The target is a thioredoxin-like fold domain-containing protein from Betaproteobacteria.

Target sequence: MALDASVMRAQAKPMVVLYSQAECSWCEEARHYLVPMSTAPASRDHALFRQVNIDSEVTLTDFGGVRTTHRAFARARKVRLTPTVVLYDADGKQLGEAIVGMRLPDFYGQYIINAIEAARSTLKPH

Starting minibinder sequence: MKEYRFKNFLFRLEGDMISMEAPGGPFNLGRAKSAERALSILRDYLDFSEEEVREVYRKLILEN

All structures and changes in binding described here were computed, and none was measured.

## Mutant 1: positions 24 and 41

The binder received arginine in place of Gly24 and alanine in place of Ile41, a pair disfavored by the calculation. The mutant could not be placed reliably on the target. In the starting design, the loop backbone at Gly24 hydrogen-bonded to the target's Ser38, Phe49 and Arg50, while the helix residue Ile41 lay against its Arg31, His32 and Val35. Crowding the loop or shrinking the helix side chain could each have been responsible.

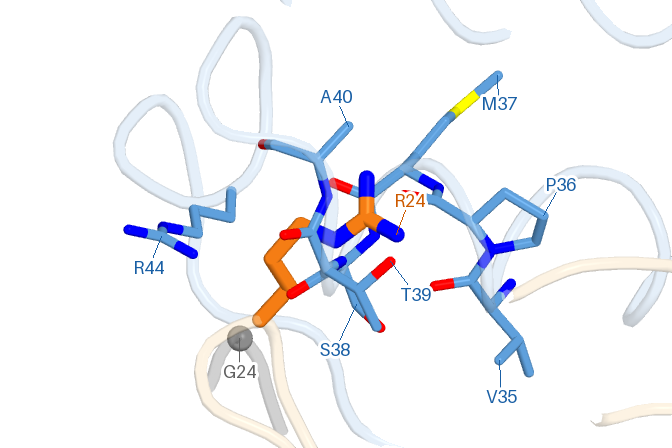
Arginine in place of Gly24, overlaid on the earlier pose near target residues Val35 to Ala40 and Arg44, with the old side chain gray, the new one orange and the target blue. The close-ups each come from a single predicted structure, whose polar contacts are dashed; the text counts only contacts that most of the models share.

## Mutant 2: position 26

Isoleucine in place of Pro26, in the binder's fourth strand, was expected to enhance affinity. Both residues rested against the target's Arg50, but isoleucine added a hydrogen bond between its backbone and that of the target's Phe49. Proline has no amide hydrogen to donate, so removing it probably let the strands pair better. The binder's Pro23 lost contact with target Thr39, but this mutant became the best design so far.

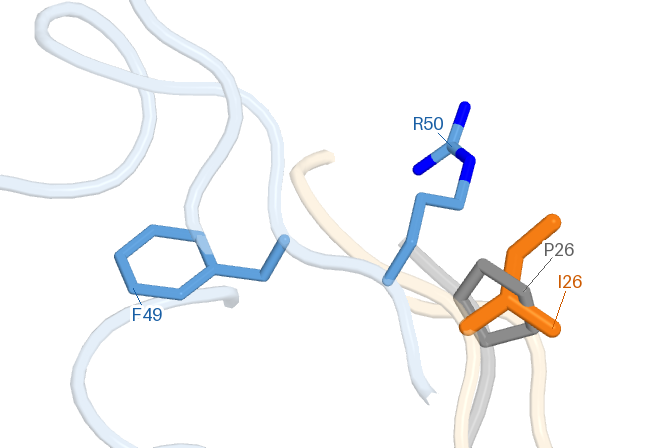
Isoleucine in place of Pro26, with target Phe49 and Arg50.

## Mutant 3: position 27

With isoleucine in place of Phe27, on the same strand, the binder was much less likely to bind, by the model. Phenylalanine had sat among the target's Arg31, Leu34, Val35, Ser38 and Phe49, and the mutant had no dependable binding position. A shorter, branched side chain presumably could not fill the space between the target's helix and strand as the ring had.

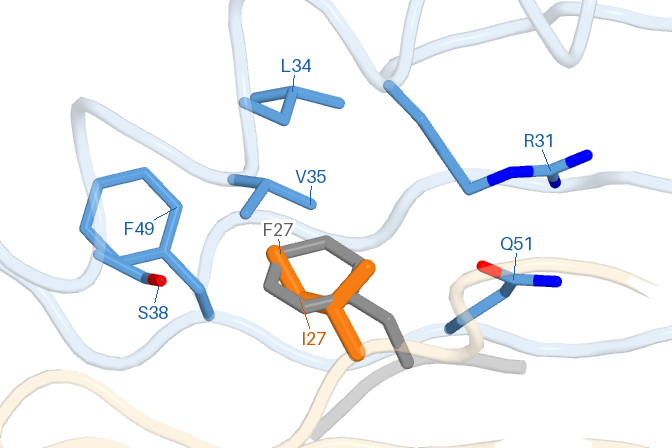
Isoleucine in place of Phe27, with target Arg31, Leu34, Val35, Ser38, Phe49 and Gln51.

## Mutant 4: position 27

Tryptophan in place of Phe27 was favored by the calculation. It kept all of phenylalanine's partners, reached the target's Leu18 and Gln51 as well, and hydrogen-bonded to its Ser38. The larger indole ring seemed to fill the pocket more completely while offering an NH group that phenylalanine lacks. The edit was carried forward.

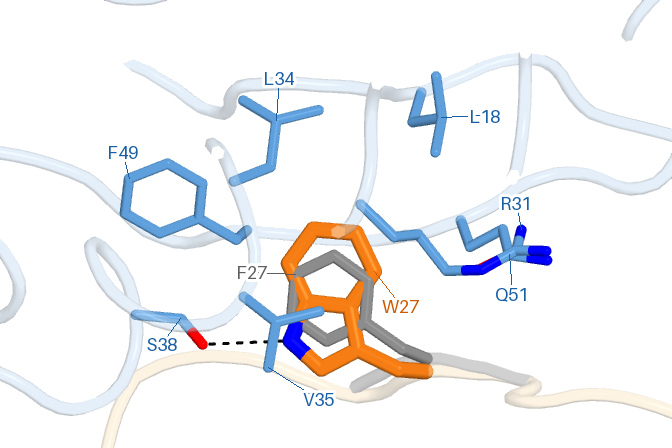
Tryptophan in place of Phe27, with target Leu18, Arg31, Leu34, Val35, Ser38, Phe49 and Gln51.

## Mutant 5: positions 26 and 28

Glutamine in place of Ile26 and aspartate in place of Asn28 together made the binder more likely to bind, by the model. Glutamine preserved the backbone bond to the target's Phe49 and the contact with Arg50, suggesting that this strand position did not need a hydrophobic side chain. Aspartate kept asparagine's backbone bond to target Gln51 and added a hydrogen bond to Asn53. That bond may have helped, though the edits were not separated. Both were kept.

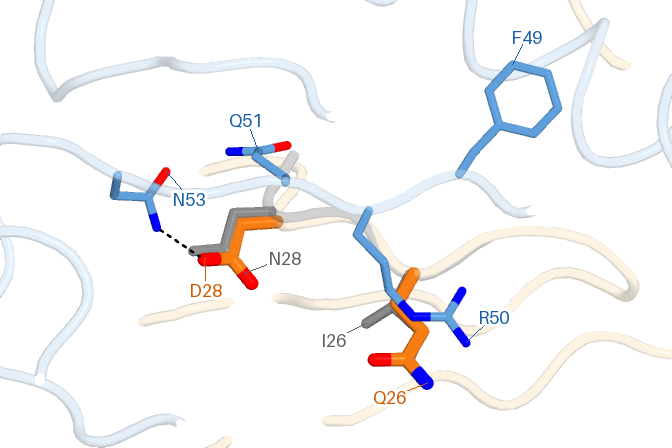
Glutamine in place of Ile26 and aspartate in place of Asn28, with target Phe49, Arg50, Gln51 and Asn53.

## Mutant 6: positions 14 and 25

The calculation favored aspartate in place of Glu14 combined with alanine in place of Gly25. Position 14, in the second strand, had no lasting target contact either way, and position 25, in the fourth, only grazed the target's Ser38, Phe49 and Arg50. Nearby, the binder's Gly24 traded a backbone bond to Ser38 for one to Arg50, and Pro23 left target Arg44. Alanine may have stiffened the strand, but the contacts gave no clear explanation. This became the best design so far.

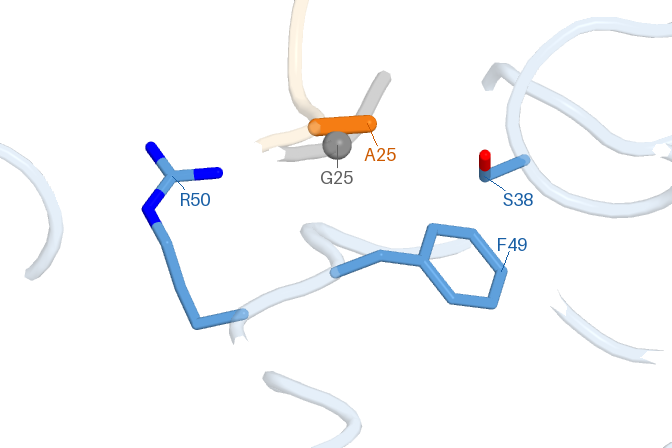
Alanine in place of Gly25, with target Ser38, Phe49 and Arg50.

## Mutant 7: positions 27 and 45

Tyrosine in place of Trp27, along with glutamine in place of Tyr45, was expected to reduce affinity sharply. No credible complex emerged. Tryptophan had filled the target's pocket, and Tyr45, on the binder's helix, had both leaned on and hydrogen-bonded to the target's His32. With both rings replaced at once, the loss could not be assigned to either.

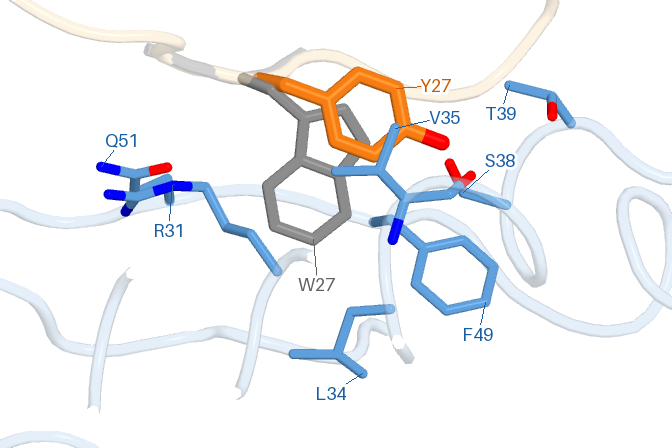
Tyrosine in place of Trp27, overlaid on the earlier pose with target Arg31, Leu34, Val35, Ser38, Thr39, Phe49 and Gln51.

## Mutant 8: position 46

Tyrosine in place of Leu46, in the loop after the binder's helix, was strongly disfavored by the calculation. Leucine had nestled against the target's Val35 and Pro36, whereas tyrosine touched Val35 and Thr39. Some contacts appeared elsewhere, including a backbone bond from Gln26 to target Gln51, but Trp27 lost target Leu18, Phe9 lost Thr39 and Gly24 lost Arg50. The bulkier ring apparently shifted the binder's seating.

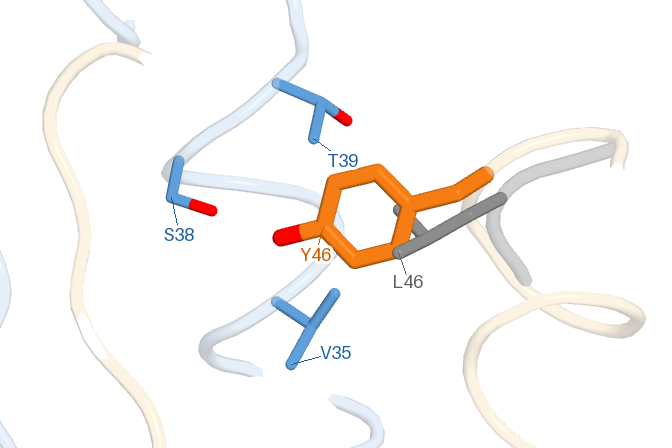
Tyrosine in place of Leu46, with the old binder overlaid on the new pose beside target Val35, Ser38 and Thr39.

## Mutant 9: positions 9 and 37

A mutant with tyrosine in place of Phe9 and glycine in place of Arg37 was far less likely to bind, by the model. Position 9, in the second strand, still touched the target's Thr39. Glycine gave up arginine's salt bridge to target Glu28, and the binder's Ile41 came away from Arg31, His32 and Val35 as Tyr45 moved against Arg31 and Val35. Glycine also tends to loosen helices, making it the likelier cause, though it was not tested alone.

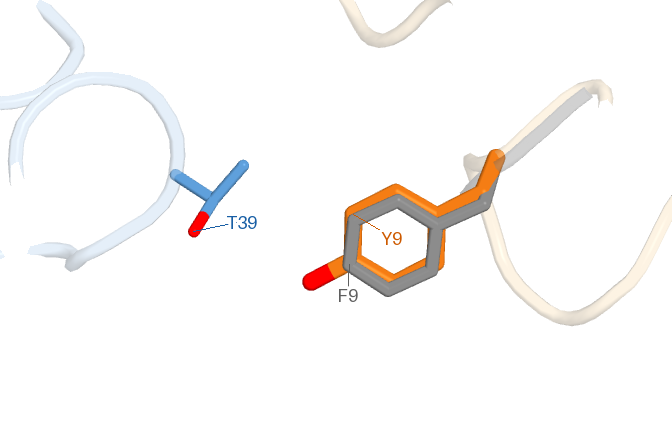
Tyrosine in place of Phe9, with target Thr39.

## Mutant 10: position 46

A large drop in affinity was predicted for lysine in place of Leu46. Lysine found no stable partner where leucine had covered the target's Val35 and Pro36. The binder's Ile41 also lost its contacts, although Tyr45 picked up Val35. A charged side chain was probably a poor match for this nonpolar patch.

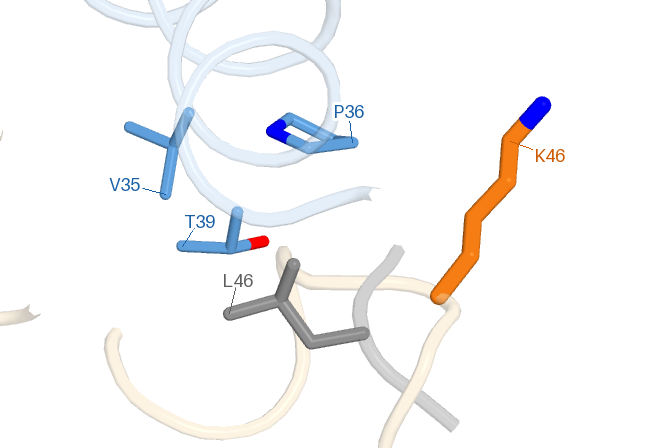
Lysine in place of Leu46, with target Val35, Pro36 and Thr39.

## Mutant 11: positions 45 and 46

Glutamate in place of Tyr45 plus phenylalanine in place of Leu46 was heavily disfavored by the calculation. Glutamate retained tyrosine's hydrogen bond and packing with the target's His32 and also reached Pro36. Phenylalanine kept leucine's partners, Val35 and Pro36, and added Thr39. The contacts grew, so they did not account for the result.

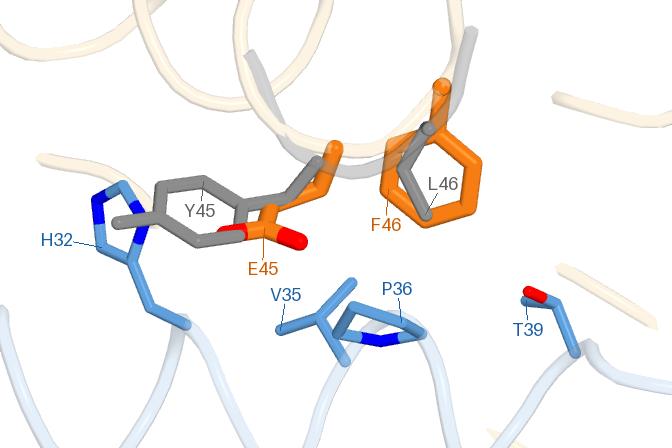
Glutamate in place of Tyr45 and phenylalanine in place of Leu46, with target His32, Val35, Pro36 and Thr39.

## Mutant 12: position 46

On its own, phenylalanine in place of Leu46 was expected to reduce affinity greatly. The ring again touched the target's Val35, Pro36 and Thr39, while the binder's Tyr45 gained Pro36 and Ile41 lost Arg31. This edit was thus enough to produce a loss like the previous mutant's. Taken with tyrosine and lysine, it suggested that the site needed leucine's compact shape as well as its hydrophobicity.

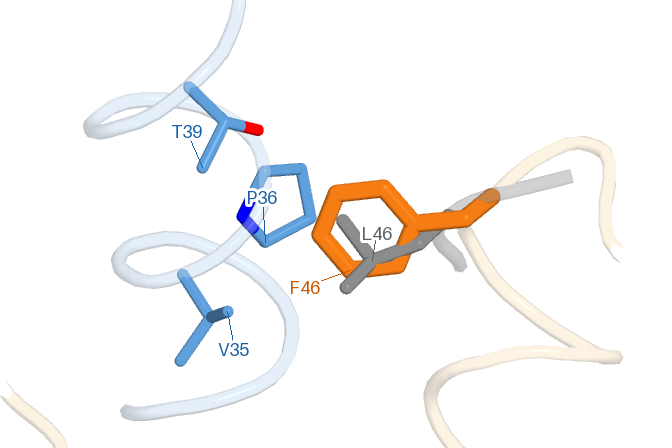
Phenylalanine in place of Leu46, with target Val35, Pro36 and Thr39.

## Mutant 13: positions 8 and 28

Glutamine in place of Asn8 and glutamate in place of Asp28 left the binder much less likely to bind, by the model. Loop position 8 only brushed the target before and after. Glutamate kept aspartate's bonds to the target's Gln51 and Asn53 and gained a backbone bond to Arg31. However, the binder's Ile41 again lost its partners while Tyr45 moved onto Arg31 and Val35. Either lengthened side chain might have disturbed the helix's fit indirectly.

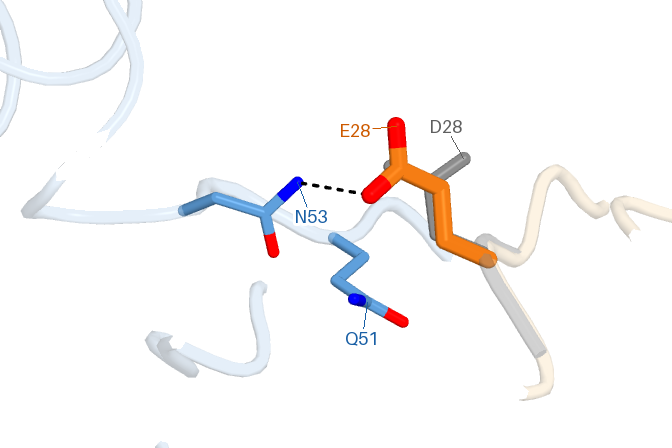
Glutamate in place of the binder's Asp28, with target Gln51 and Asn53.

## Mutant 14: position 37

Lysine in place of Arg37 left predicted affinity about the same. It formed the same salt bridge from the binder's helix to the target's Glu28, so either positive side chain seemed to serve. The best design so far kept its arginine.

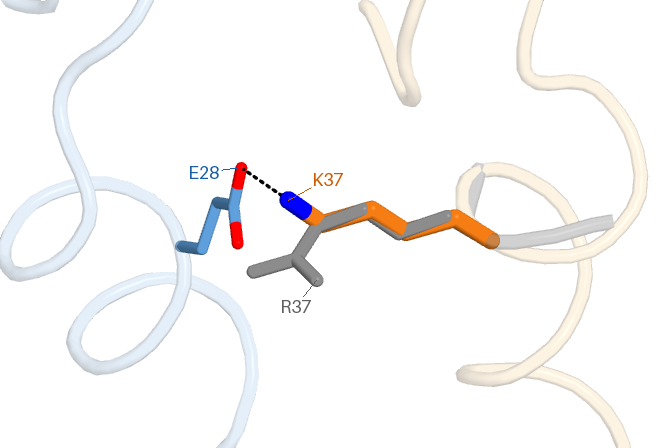
Lysine in place of Arg37, with target Glu28.

## Mutant 15: positions 26 and 27

The calculation strongly disfavored isoleucine in place of Gln26 together with arginine in place of Trp27. The mutant had no trustworthy placement, leaving neither the backbone bond to target Phe49 nor the pocket contacts assured. Isoleucine had already been accommodated beside Trp27 in mutant 4, which pointed to arginine. Its charge would likely sit poorly among the target's Leu18, Leu34, Val35 and Phe49.

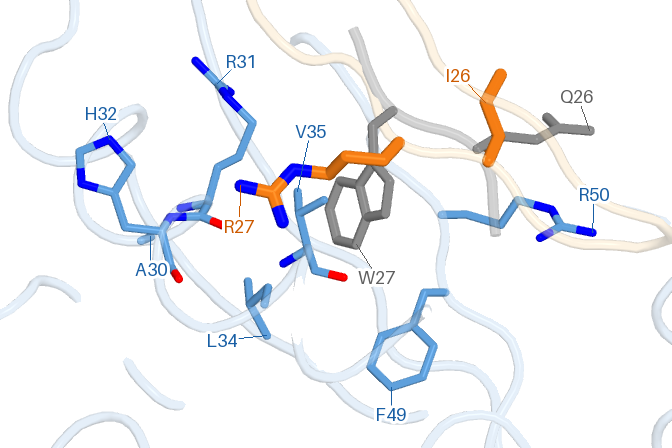
Isoleucine in place of Gln26 and arginine in place of Trp27, overlaid on the earlier pose with target Ala30, Arg31, His32, Leu34, Val35, Phe49 and Arg50.

## Mutant 16: position 41

With histidine in place of Ile41, expected affinity fell steeply. Histidine lay against the target's Glu28 and abandoned isoleucine's seat on Arg31, His32 and Val35. The binder's Tyr45 switched its hydrogen bond from His32 to Arg31, and Leu46 lost Pro36. A flat, polar ring apparently could not replace the branched hydrocarbon holding the helices together.

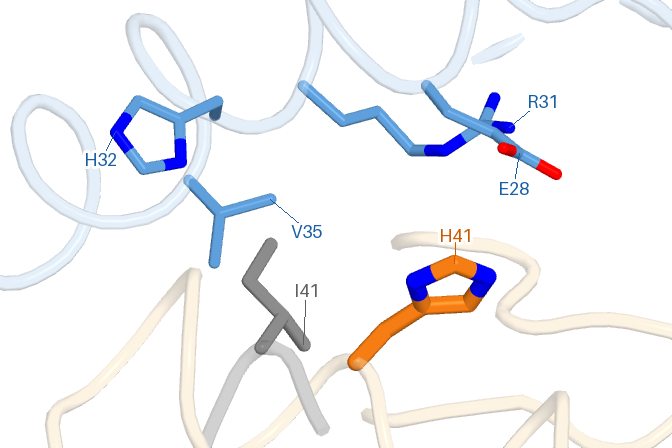
Histidine in place of Ile41, with target Glu28, Arg31, His32 and Val35.

## Mutant 17: position 24

Alanine in place of Gly24 was neither favored nor disfavored by the calculation. The loop's backbone bonds to the target's Phe49 and Arg50 persisted, indicating room for a methyl group. The best design so far was unchanged.

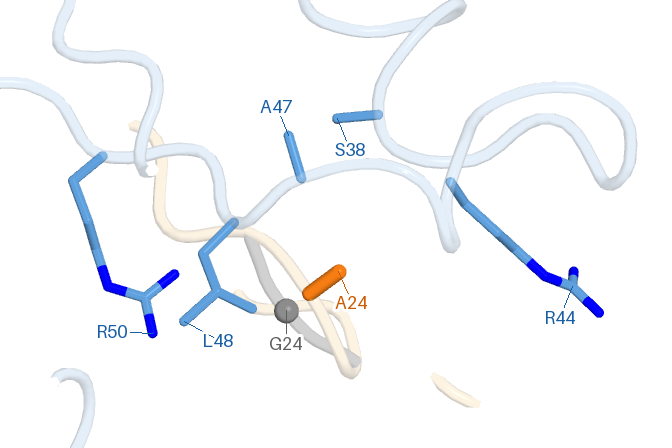
Alanine in place of Gly24, with target Ser38, Arg44, Ala47, Leu48 and Arg50.

## Mutant 18: positions 22 and 45

Serine in place of Ala22, paired with glutamate in place of Tyr45, was expected to reduce affinity. In the third strand, alanine had skimmed the target's Thr39, and serine skimmed Ser38 too. Glutamate again held on to target His32 and added Pro36, while the binder's Leu46 gained Thr39. Losing tyrosine's broad nonpolar surface may have mattered, but the contacts did not settle which edit was responsible.

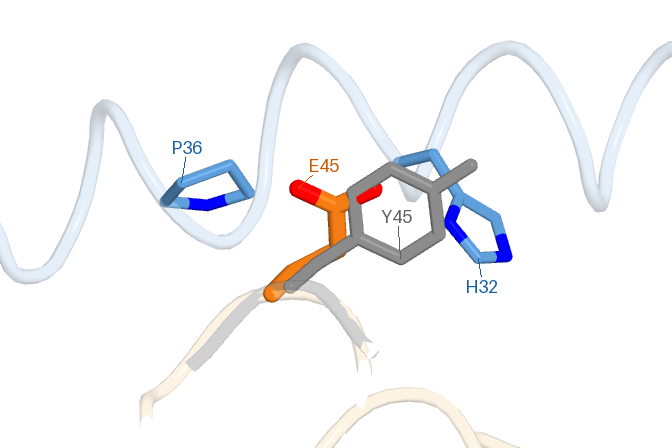
Glutamate in place of Tyr45, with target His32 and Pro36.

## What the predictions favored

The best design overall was mutant 6, carrying Asp14, Ala25, Gln26, Trp27 and Asp28. By the model, it was far more likely to bind than the starting design, and its interface was predicted with confidence.

Final sequence: MKEYRFKNFLFRLDGDMISMEAPGAQWDLGRAKSAERALSILRDYLDFSEEEVREVYRKLILEN

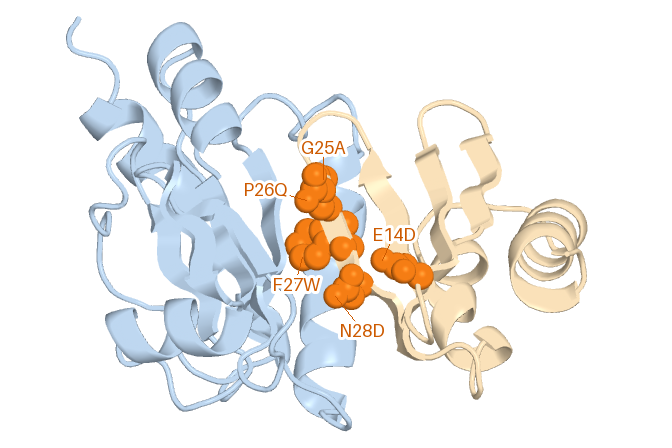
The whole final complex, with the target pale blue, the binder pale orange and the side chains that differ from the start as orange spheres.

The predictions favored a large aromatic side chain at binder position 27, with tryptophan filling the target's pocket around Leu18, Leu34, Val35 and Phe49 and bonding to Ser38. Around it, they favored backbone bonds to the target's Phe49, Arg50 and Gln51, made by a small residue at 24, a non-proline residue at 26 and an aspartate at 28 that also reached Asn53.

Along the target's helix, the preferred binder had arginine or lysine at 37 facing Glu28, isoleucine at 41 against Arg31, His32 and Val35, tyrosine at 45 on His32, and leucine at 46 over Val35 and Pro36, with Phe9 covering Thr39. The calculations argued against proline at 26, isoleucine and probably arginine at 27, histidine at 41, and aromatic or positively charged side chains at 46. Extra contacts were no guarantee of better predicted affinity, especially when Ile41 lost its hold on the target.